Nanobody replacements against a bacterial methylated-DNA--protein-cysteine methyltransferase

The target is a bacterial methylated-DNA--protein-cysteine methyltransferase, a DNA repair protein. Its site comprises a strand and loop (Thr13 to Gly17), a helix and loop (Asp59 to Gly68), and a second helix and loop (Glu152 to Arg164).

Target sequence: MKFLTTPDYVRFTTPLGPMLAAATDQGICGLWFDGQRHQPDMAAWKQAPQHPLLQQTADFMDAYFAGGKLAFTLPLDLAGGTPFQQAVWQALLQIPPGATTSYGALSHSLGRPSAVRAVAGAVGRNPVSVLVPCHRVLGMDGSLTGYAGGLERKTALLQLEGVRV

Starting nanobody: QVQLVESGGGSVQAGGSLRLSCAASGYISSDAAIAWFRQAPGKGDERVAVIRLRSGRTNYADSVKGRFTISQDNAKNTVYLQMNSLKPEDTALYYCASLGTDEDGKPRFNWGQGTQVTVSS

In silico complex, binder last:
């Protein structure tokens, strides 16, 4: 994942541990649990606690963990991904809370039924945890398979959304 | 590890009220969320109400909005569900769940065993 401009960021707490949200001038470009796999090197990034978009994102996450149903309407900046990654992440955005899909079904919806491993790779590299809902993708047998934030978090997110796993 | 024990269930006629309690023992993070769920006969689980312990922010299912109130008593480590204007369709096993981190900072989702609520017409 390559960020086209240096992001601003903020840290905040959640029931599942601390998170970091990041933004460019185009929108939210990152949302990670602390210590999550594929978390980028942030040495050059600027902490921006008063950034309006980042504050709105933290507030949305507070509402999400309170069981809120508000749609996330703030802009996302996914341009740091390859065209294939962006297509996968856009397809993830169509999965509502309480629904799940499989890696195979997701691949079929993208017109790439033979590319399941590549799709799974892109799902795992999702830069905007929760808001781009990669936690809603399961194995065909209903198994959790993997999650960059850990399977305990994937389980908790799904259960919060009303999915038994 | 947190342990959750529900109480306050029982039988009531339509239009009545009940107050459920969810008592937590063991460690609960101040950032935790506590939820009430219910499972009605022949239906899946429904998340009824949620409260964030730190902020006090709440949310309700549309089916109970205006009739049920979730609240907390931090001194007793207890979360309540006040259920007013009860209807036969509110009949269900009610159980609470916690979403938080354990003492080692590991994320955990824990369930209580539940308390039965029966509303007769």
């Amino acid at each position: 994942m390559k960020f086209l401009t240096t992001p601003d960021y903020v840290r905040f707490t959640t029931p599942l541990g601390p998170m970091l949200a990041a933004a460019t001038d185009q929108g939210i470009c990152g949302l990670w649990f602390d210590g999550q796999r594929h978390q980028p090197d942030m040495a050059a990034w600027k902490q921006a606690p008063q950034h309006p978009l980042l504050q709105q994102t933290a507030d949305f996450m507070d509402a999400y963990f309170a069981g809120g149903k508000l749609a996330f309407t703030l802009p996302l900046d996914l341009a740091g991904g390859t065209p294939f990654q962006q297509a996968v992440w856009q397809a993830l955005l169509q999965i509502p809370p309480g629904a799940t899909t499989s890696y195979g079904a997701l691949s079929h919806s993208l017109g790439r039924p033979s590319a399941v491993r590549a799709v799974a790779g892109a799902v795992g590299r999702n830069p905007v945890s929760v808001l781009v809902p990669c936690h809603r993708v399961l194995g065909m047998d209903g198994s959790l398979t993997g999650y960059a934030g850990g399977l305990e978090r994937k389980t908790a997110l799904l259960q919060l959304e009303g999915v038994r796993v | 590890q947190v342990q959750l024990v529900e109480s306050g269930g029982g039988s009531v006629q339509a239009g009545g009220s009940l107050r459920l309690s969810c008592a937590a023992s063991g460690y609960i993070s101040s950032d935790a969320a506590i939820a009430w769920f219910r499972q009605a006969p022949g239906k899946g689980d429904e998340r009824v109400a949620v409260i964030r312990l730190r902020s006090g922010r709440t949310n309700y299912a549309d089916s109970v909005k205006g009739r049920f109130t979730i609240s907390q008593d931090n001194a007793k480590n207890t979360v309540y569900l006040q259920m007013n204007s009860l209807k036969p369709e509110d009949t269900a096993l009610y159980y609470c769940a916690s979403l938080g981190t354990d003492e080692d900072g590991k994320p955990r989702f824990n369930w209580g065993q539940g308390t039965q609520v029966t509303v007769s017409s």

Numbering is sequential along each chain, not by an antibody scheme. All structures and binding changes are computed, and none is measured in the laboratory. Each round modifies the best design so far and is compared with it; replacements are carried forward only where stated.

Round 1. The binder receives isoleucine in place of Phe109, a CDR3 residue resting on target Ala156 and Gln159. Predicted affinity is essentially unchanged. Isoleucine lies against target Thr155 and Ala156, suggesting that this helix surface does not require an aromatic ring.

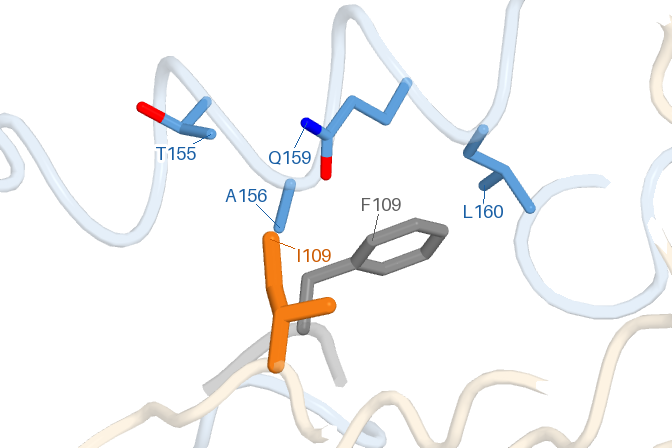
Isoleucine in place of Phe109 near target Thr155, Ala156 and Gln159, with the old side chain gray, the new one orange and target residues blue. Only one of the repeated predictions is pictured each time, with dashes for its possible hydrogen bonds; the text goes by what most predictions agree on, which may be fewer bonds.

Round 2. Serine goes in place of CDR3 Pro107, which touches target Leu16 and Arg153. Predicted affinity is lower. Serine meets target Glu152 and Arg153 but not Leu16, and its polar hydroxyl may suit this partly greasy spot poorly.

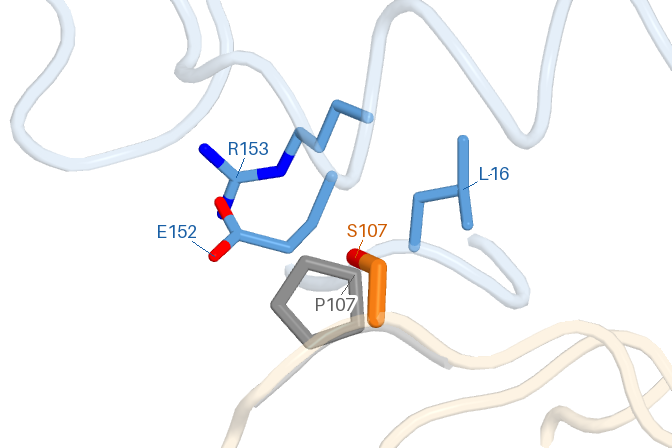
Serine in place of Pro107, with target Leu16, Glu152 and Arg153.

Round 3. This round combines valine in place of CDR2 Arg57 with tyrosine in place of Phe109. The arginine forms salt bridges with target Asp59 and Asp62, while the phenylalanine covers target Ala156 and Gln159. Predicted affinity is much lower. Valine reaches only target Ala66, and tyrosine contacts Thr155 and Ala156. The lost charge pairs are a plausible cause, although the two effects are not separated.

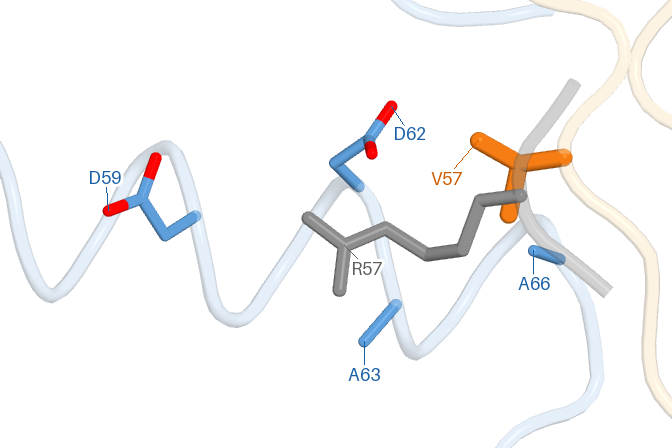
Valine in place of Arg57, with target Asp59, Asp62 and Ala66.

Round 4. In CDR1, leucine stands in place of Asp31, which hydrogen bonds to target Thr13. Predicted affinity falls sharply, and the complex cannot be placed reliably. Leucine's side chain cannot hydrogen bond, so the loss of a polar anchor may be responsible.

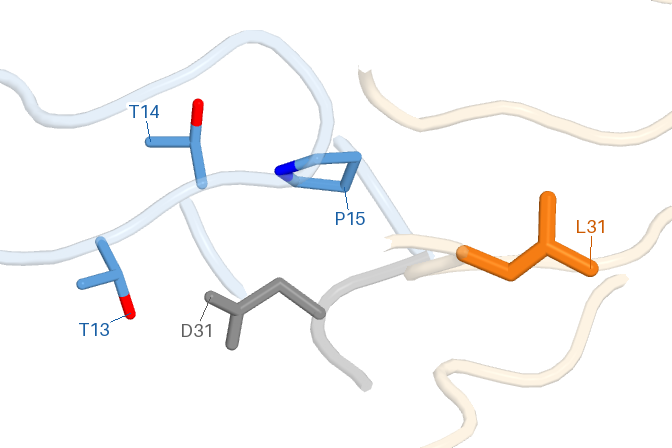
Leucine in place of Asp31 near target Thr13, overlaid on the earlier design's pose.

Round 5. The replacement is glutamine in place of CDR2 Val50, which sits against target Ala66 and Gly67. Predicted affinity holds steady. Glutamine gains a hydrogen bond to the target backbone at Phe65, but binder Arg47 and Arg52 lose theirs to Gly67 and Asp62. These changes may offset one another.

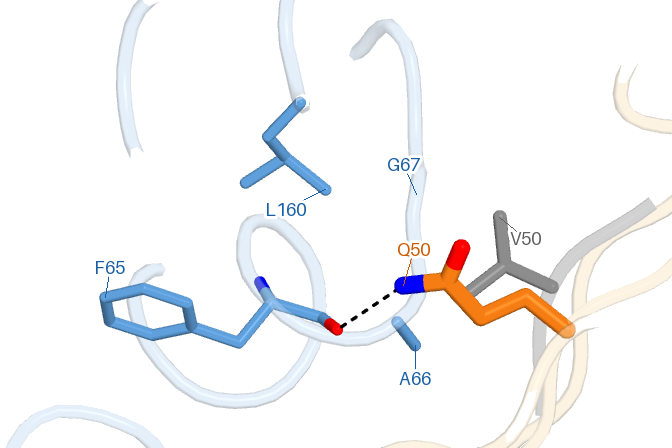
Glutamine in place of Val50, with target Phe65, Ala66 and Gly67.

Round 6. The binder takes threonine in place of CDR1 Ala33 and tyrosine in place of CDR3 Leu99. The alanine grazes target Pro15 and Phe65; the leucine contacts both, along with Leu16, Ala156 and Leu160. Predicted affinity is about the same. Threonine meets target Pro15 and hydrogen bonds to the Phe65 backbone, while tyrosine shifts toward the second helix and bonds to Gln159. The polar gains may balance contacts lost here and nearby.

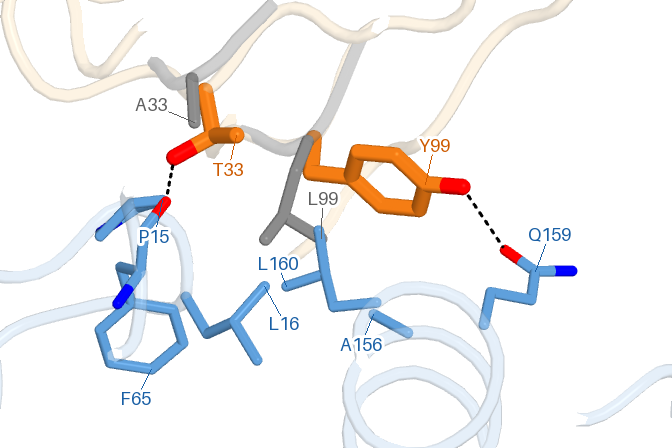
Tyrosine in place of Leu99 and threonine in place of Ala33, with target Pro15, Phe65 and Gln159.

Round 7. Arginine is tested in place of CDR3 Lys106, which has no persistent target contact. Predicted affinity shows no real change. Arginine also stays free of the target, as fits a like-charged exchange at the periphery.

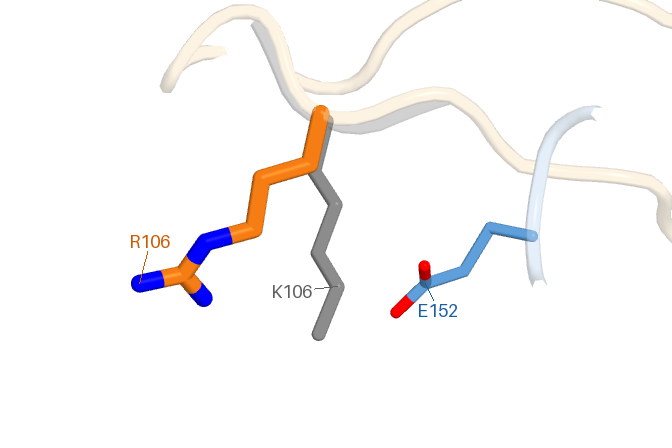
Arginine in place of Lys106, with target Glu152.

Round 8. The replacements are lysine in place of CDR2 Arg54, which lacks a stable target partner, and alanine in place of Leu99, which lies among target Pro15, Leu16, Phe65, Ala156 and Leu160. Predicted affinity is higher, and both are carried forward. Lysine hydrogen bonds to target Thr13, while alanine touches only Leu160. Binder Ala33 and Asn59 gain contact with target Pro15 and Ala66. The new bond or a closer fit could explain the gain, but neither replacement is tested alone.

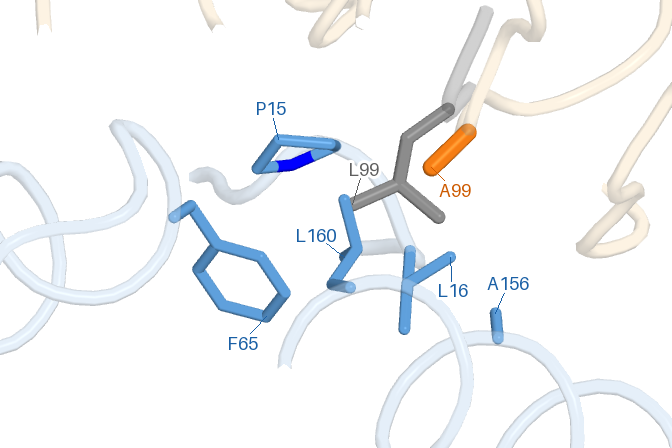
Alanine in place of Leu99, with target Pro15, Leu16, Phe65 and Leu160.

Round 9. Glutamate enters in place of CDR3 Gly100, which only brushes target Pro15 and Leu16. Predicted affinity rises, making this the best design so far. Glutamate is just as marginal at the interface, and the small shifts elsewhere do not explain the result. Replacing flexible glycine may steady the loop.

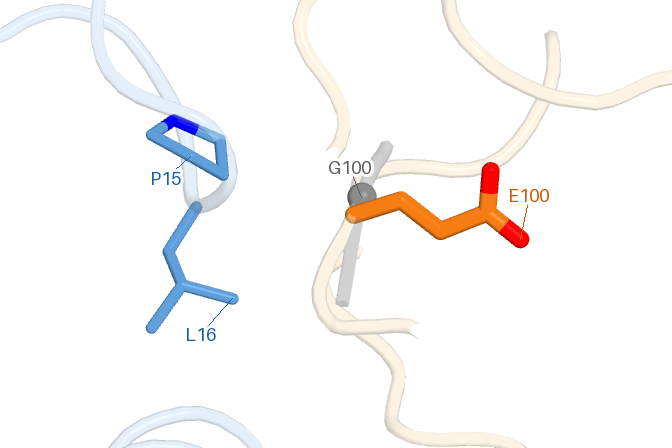
Glutamate in place of Gly100, with target Pro15 and Leu16.

Round 10. Lysine in place of Arg57 accompanies alanine in place of Pro107. The arginine pairs with target Asp59 and Asp62, and the proline now touches target Glu152 and Arg153. The result is a much lower predicted affinity. Alanine keeps those contacts and adds target Leu16, but lysine bridges only to Asp62. Binder Lys54 and Ser55 also lose hydrogen bonds. Lysine's single amino group may be unable to span both aspartates.

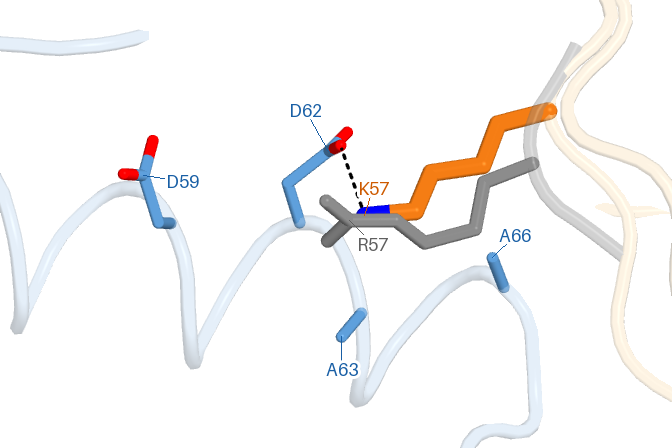
Lysine in place of Arg57, with target Asp59, Asp62 and Ala66.

Round 11. Alanine in place of Pro107, beside target Glu152 and Arg153, is now tested alone. Predicted affinity stays level. Alanine again adds target Leu16, and binder Lys106 forms a salt bridge with target Glu152. A small nonpolar residue appears sufficient here, which points to the lysine as the cause of the loss in round 10.

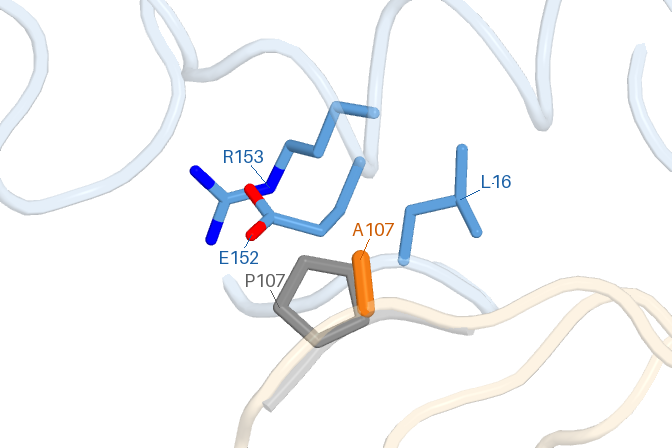
Alanine in place of Pro107, with target Leu16, Glu152 and Arg153.

Round 12. CDR2 receives aspartate in place of Val50 and glycine in place of Asn59. Both original residues lie against the target's Ala66 to Gly68 stretch, where the asparagine hydrogen bonds to the Ala66 backbone. Predicted affinity drops steeply, with no dependable binding geometry. A buried charge, the missing amide or both could be responsible.

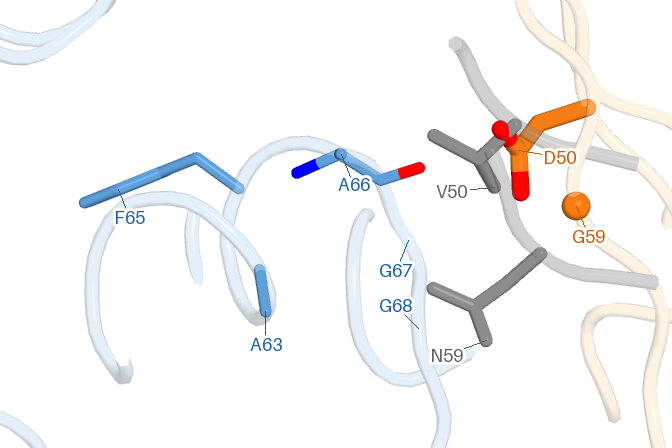
Aspartate in place of Val50 and glycine in place of Asn59, with target Ala66, Gly67 and Gly68.

Round 13. Also in CDR2, tyrosine in place of Arg52 is paired with valine in place of Thr58. The arginine contacts target Pro15, Phe65 and Ala66 and forms a salt bridge with Asp62; the threonine scarcely reaches Ala66. Predicted affinity is far lower, and the modelled arrangement is uncertain. Losing arginine's charge and reach seems the likelier cause, though it is not isolated.

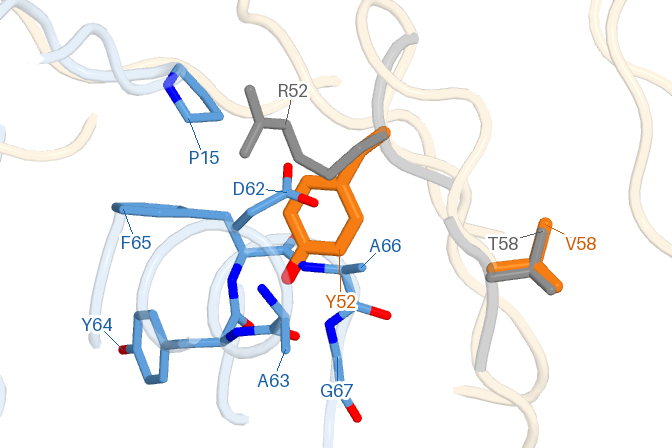
Tyrosine in place of Arg52 and valine in place of Thr58 near target Asp62 and Ala66, overlaid on the earlier design's pose.

Round 14. Glutamate is introduced in place of Asp31, a hydrogen-bond partner of target Thr13. Predicted affinity is higher, and the replacement is retained. Glutamate keeps the bond and also rests against the threonine. Its extra methylene probably adds contact while preserving the carboxylate that leucine lacks.

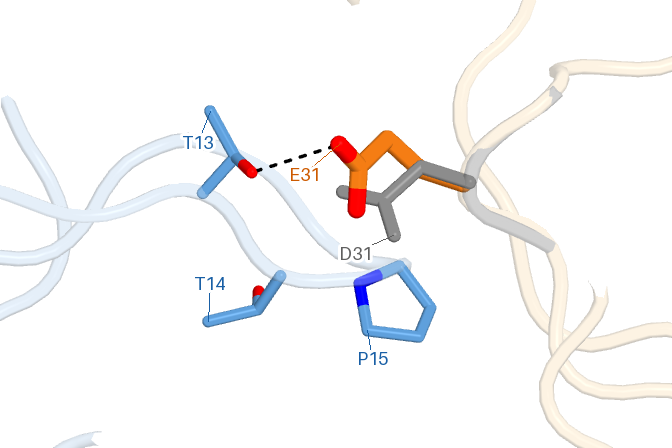
Glutamate in place of Asp31, with target Thr13, Thr14 and Pro15.

Round 15. The binder carries tyrosine in place of Lys54, which also hydrogen bonds to target Thr13. A large fall in predicted affinity follows. Tyrosine finds no lasting contact, perhaps because its rigid ring cannot reach as lysine does. The lost bond may not be the whole explanation, since the original arginine also lacks it.

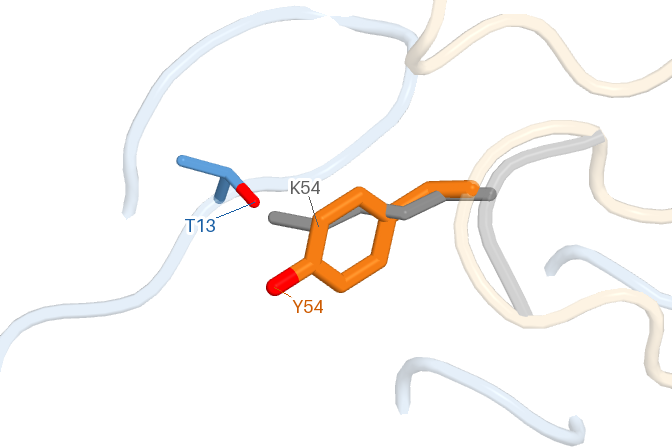
Tyrosine in place of Lys54, with target Thr13.

Round 16. Methionine in place of Ala33, next to target Pro15, is combined with asparagine in place of Arg52, which links target Asp62 with Pro15, Phe65 and Ala66. Predicted affinity is much lower. Methionine adds target Leu160, and asparagine hydrogen bonds to Asp62 but loses the salt bridge and the Pro15 and Phe65 contacts. Neutral bonds may be a poor substitute for the charge pair, though crowding by methionine could contribute.

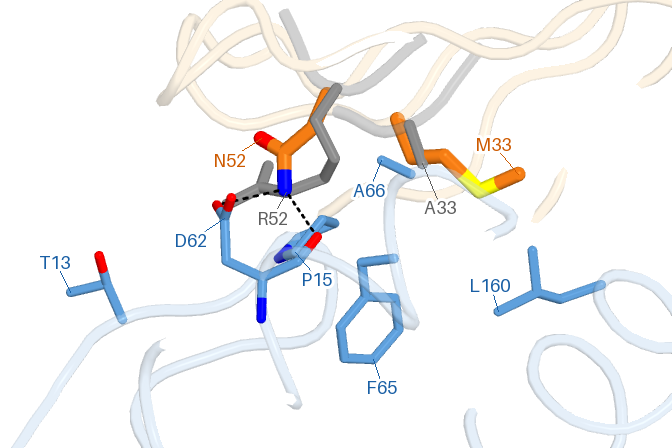
Asparagine in place of Arg52 and methionine in place of Ala33, with target Pro15, Asp62 and Leu160.

Round 17. Tyrosine goes in place of Arg57, the partner of target Asp59 and Asp62. Predicted affinity declines steeply. The ring retains contact with target Ala63 and Ala66, but both salt bridges disappear, as does the bond from binder Lys54 to target Thr13. Together with the valine and lysine variants, this suggests a need to engage both aspartates.

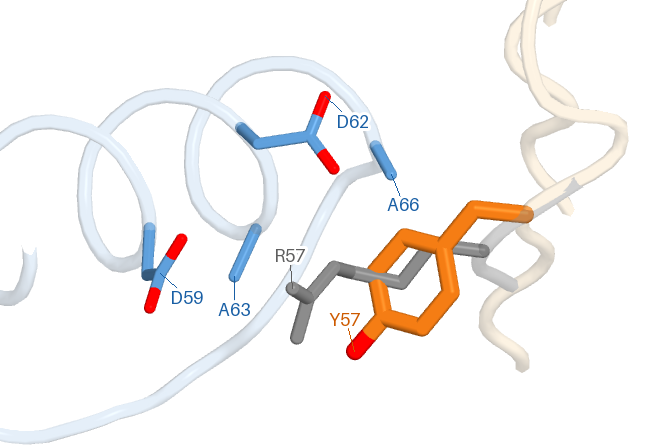
Tyrosine in place of Arg57, with target Asp59, Asp62, Ala63 and Ala66.

Round 18. Leucine stands in place of Asn59, which lies along target Ala66 to Gly68 and hydrogen bonds to the Ala66 backbone. Predicted affinity is far lower, and no trustworthy complex emerges. Leucine is similar in size but, like glycine in round 12, lacks the amide, so exposed target backbone probably favors a polar partner here.

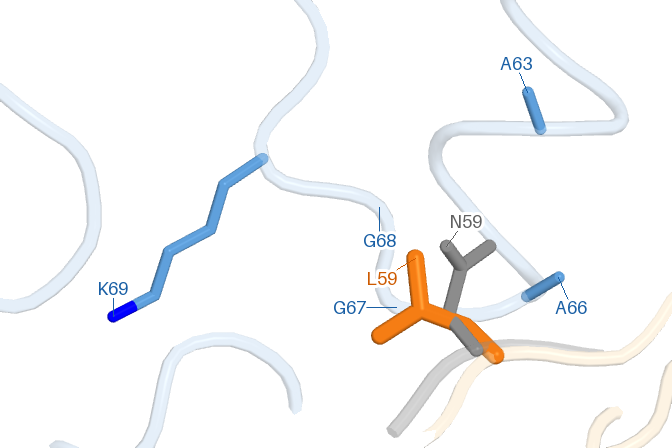
Leucine in place of Asn59, with target Ala66, Gly67 and Gly68.

The best design overall comes from round 14 and carries Glu31, Lys54, Ala99 and Glu100. Its predicted affinity is much higher than that of the starting nanobody, and its interface is modelled with confidence.

Final nanobody: QVQLVESGGGSVQAGGSLRLSCAASGYISSEAAIAWFRQAPGKGDERVAVIRLKSGRTNYADSVKGRFTISQDNAKNTVYLQMNSLKPEDTALYYCASAETDEDGKPRFNWGQGTQVTVSS

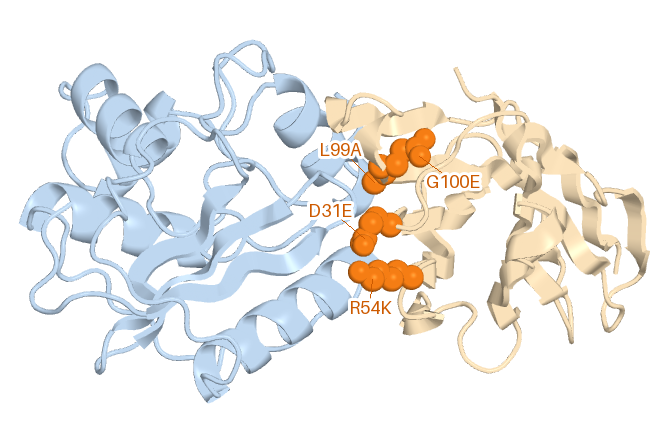
The final complex, with the target pale blue, the binder pale orange and side chains that differ from the start as orange spheres.

The predictions favor a binder that meets the target's acidic helix with arginines: Arg57 spanning target Asp59 and Asp62 and, on evidence from paired replacements only, Arg52 at Asp62. Target Thr13 is best served by long polar side chains, binder Glu31 and Lys54, and the target backbone at Ala66 by the amide of binder Asn59. Binder framework residues, never varied, complete the polar network, with Asp45 and Tyr95 engaging target Arg164 and Arg47 the backbone of Gly67 and Leu160.

In binder CDR3, the predictions favor glutamate over glycine at 100 and accept alanine at 99, proline or alanine at 107, and phenylalanine or isoleucine at 109. They weigh against serine at 107, leucine at 31 or 59, tyrosine at 54, and giving up either arginine that faces the target's aspartates.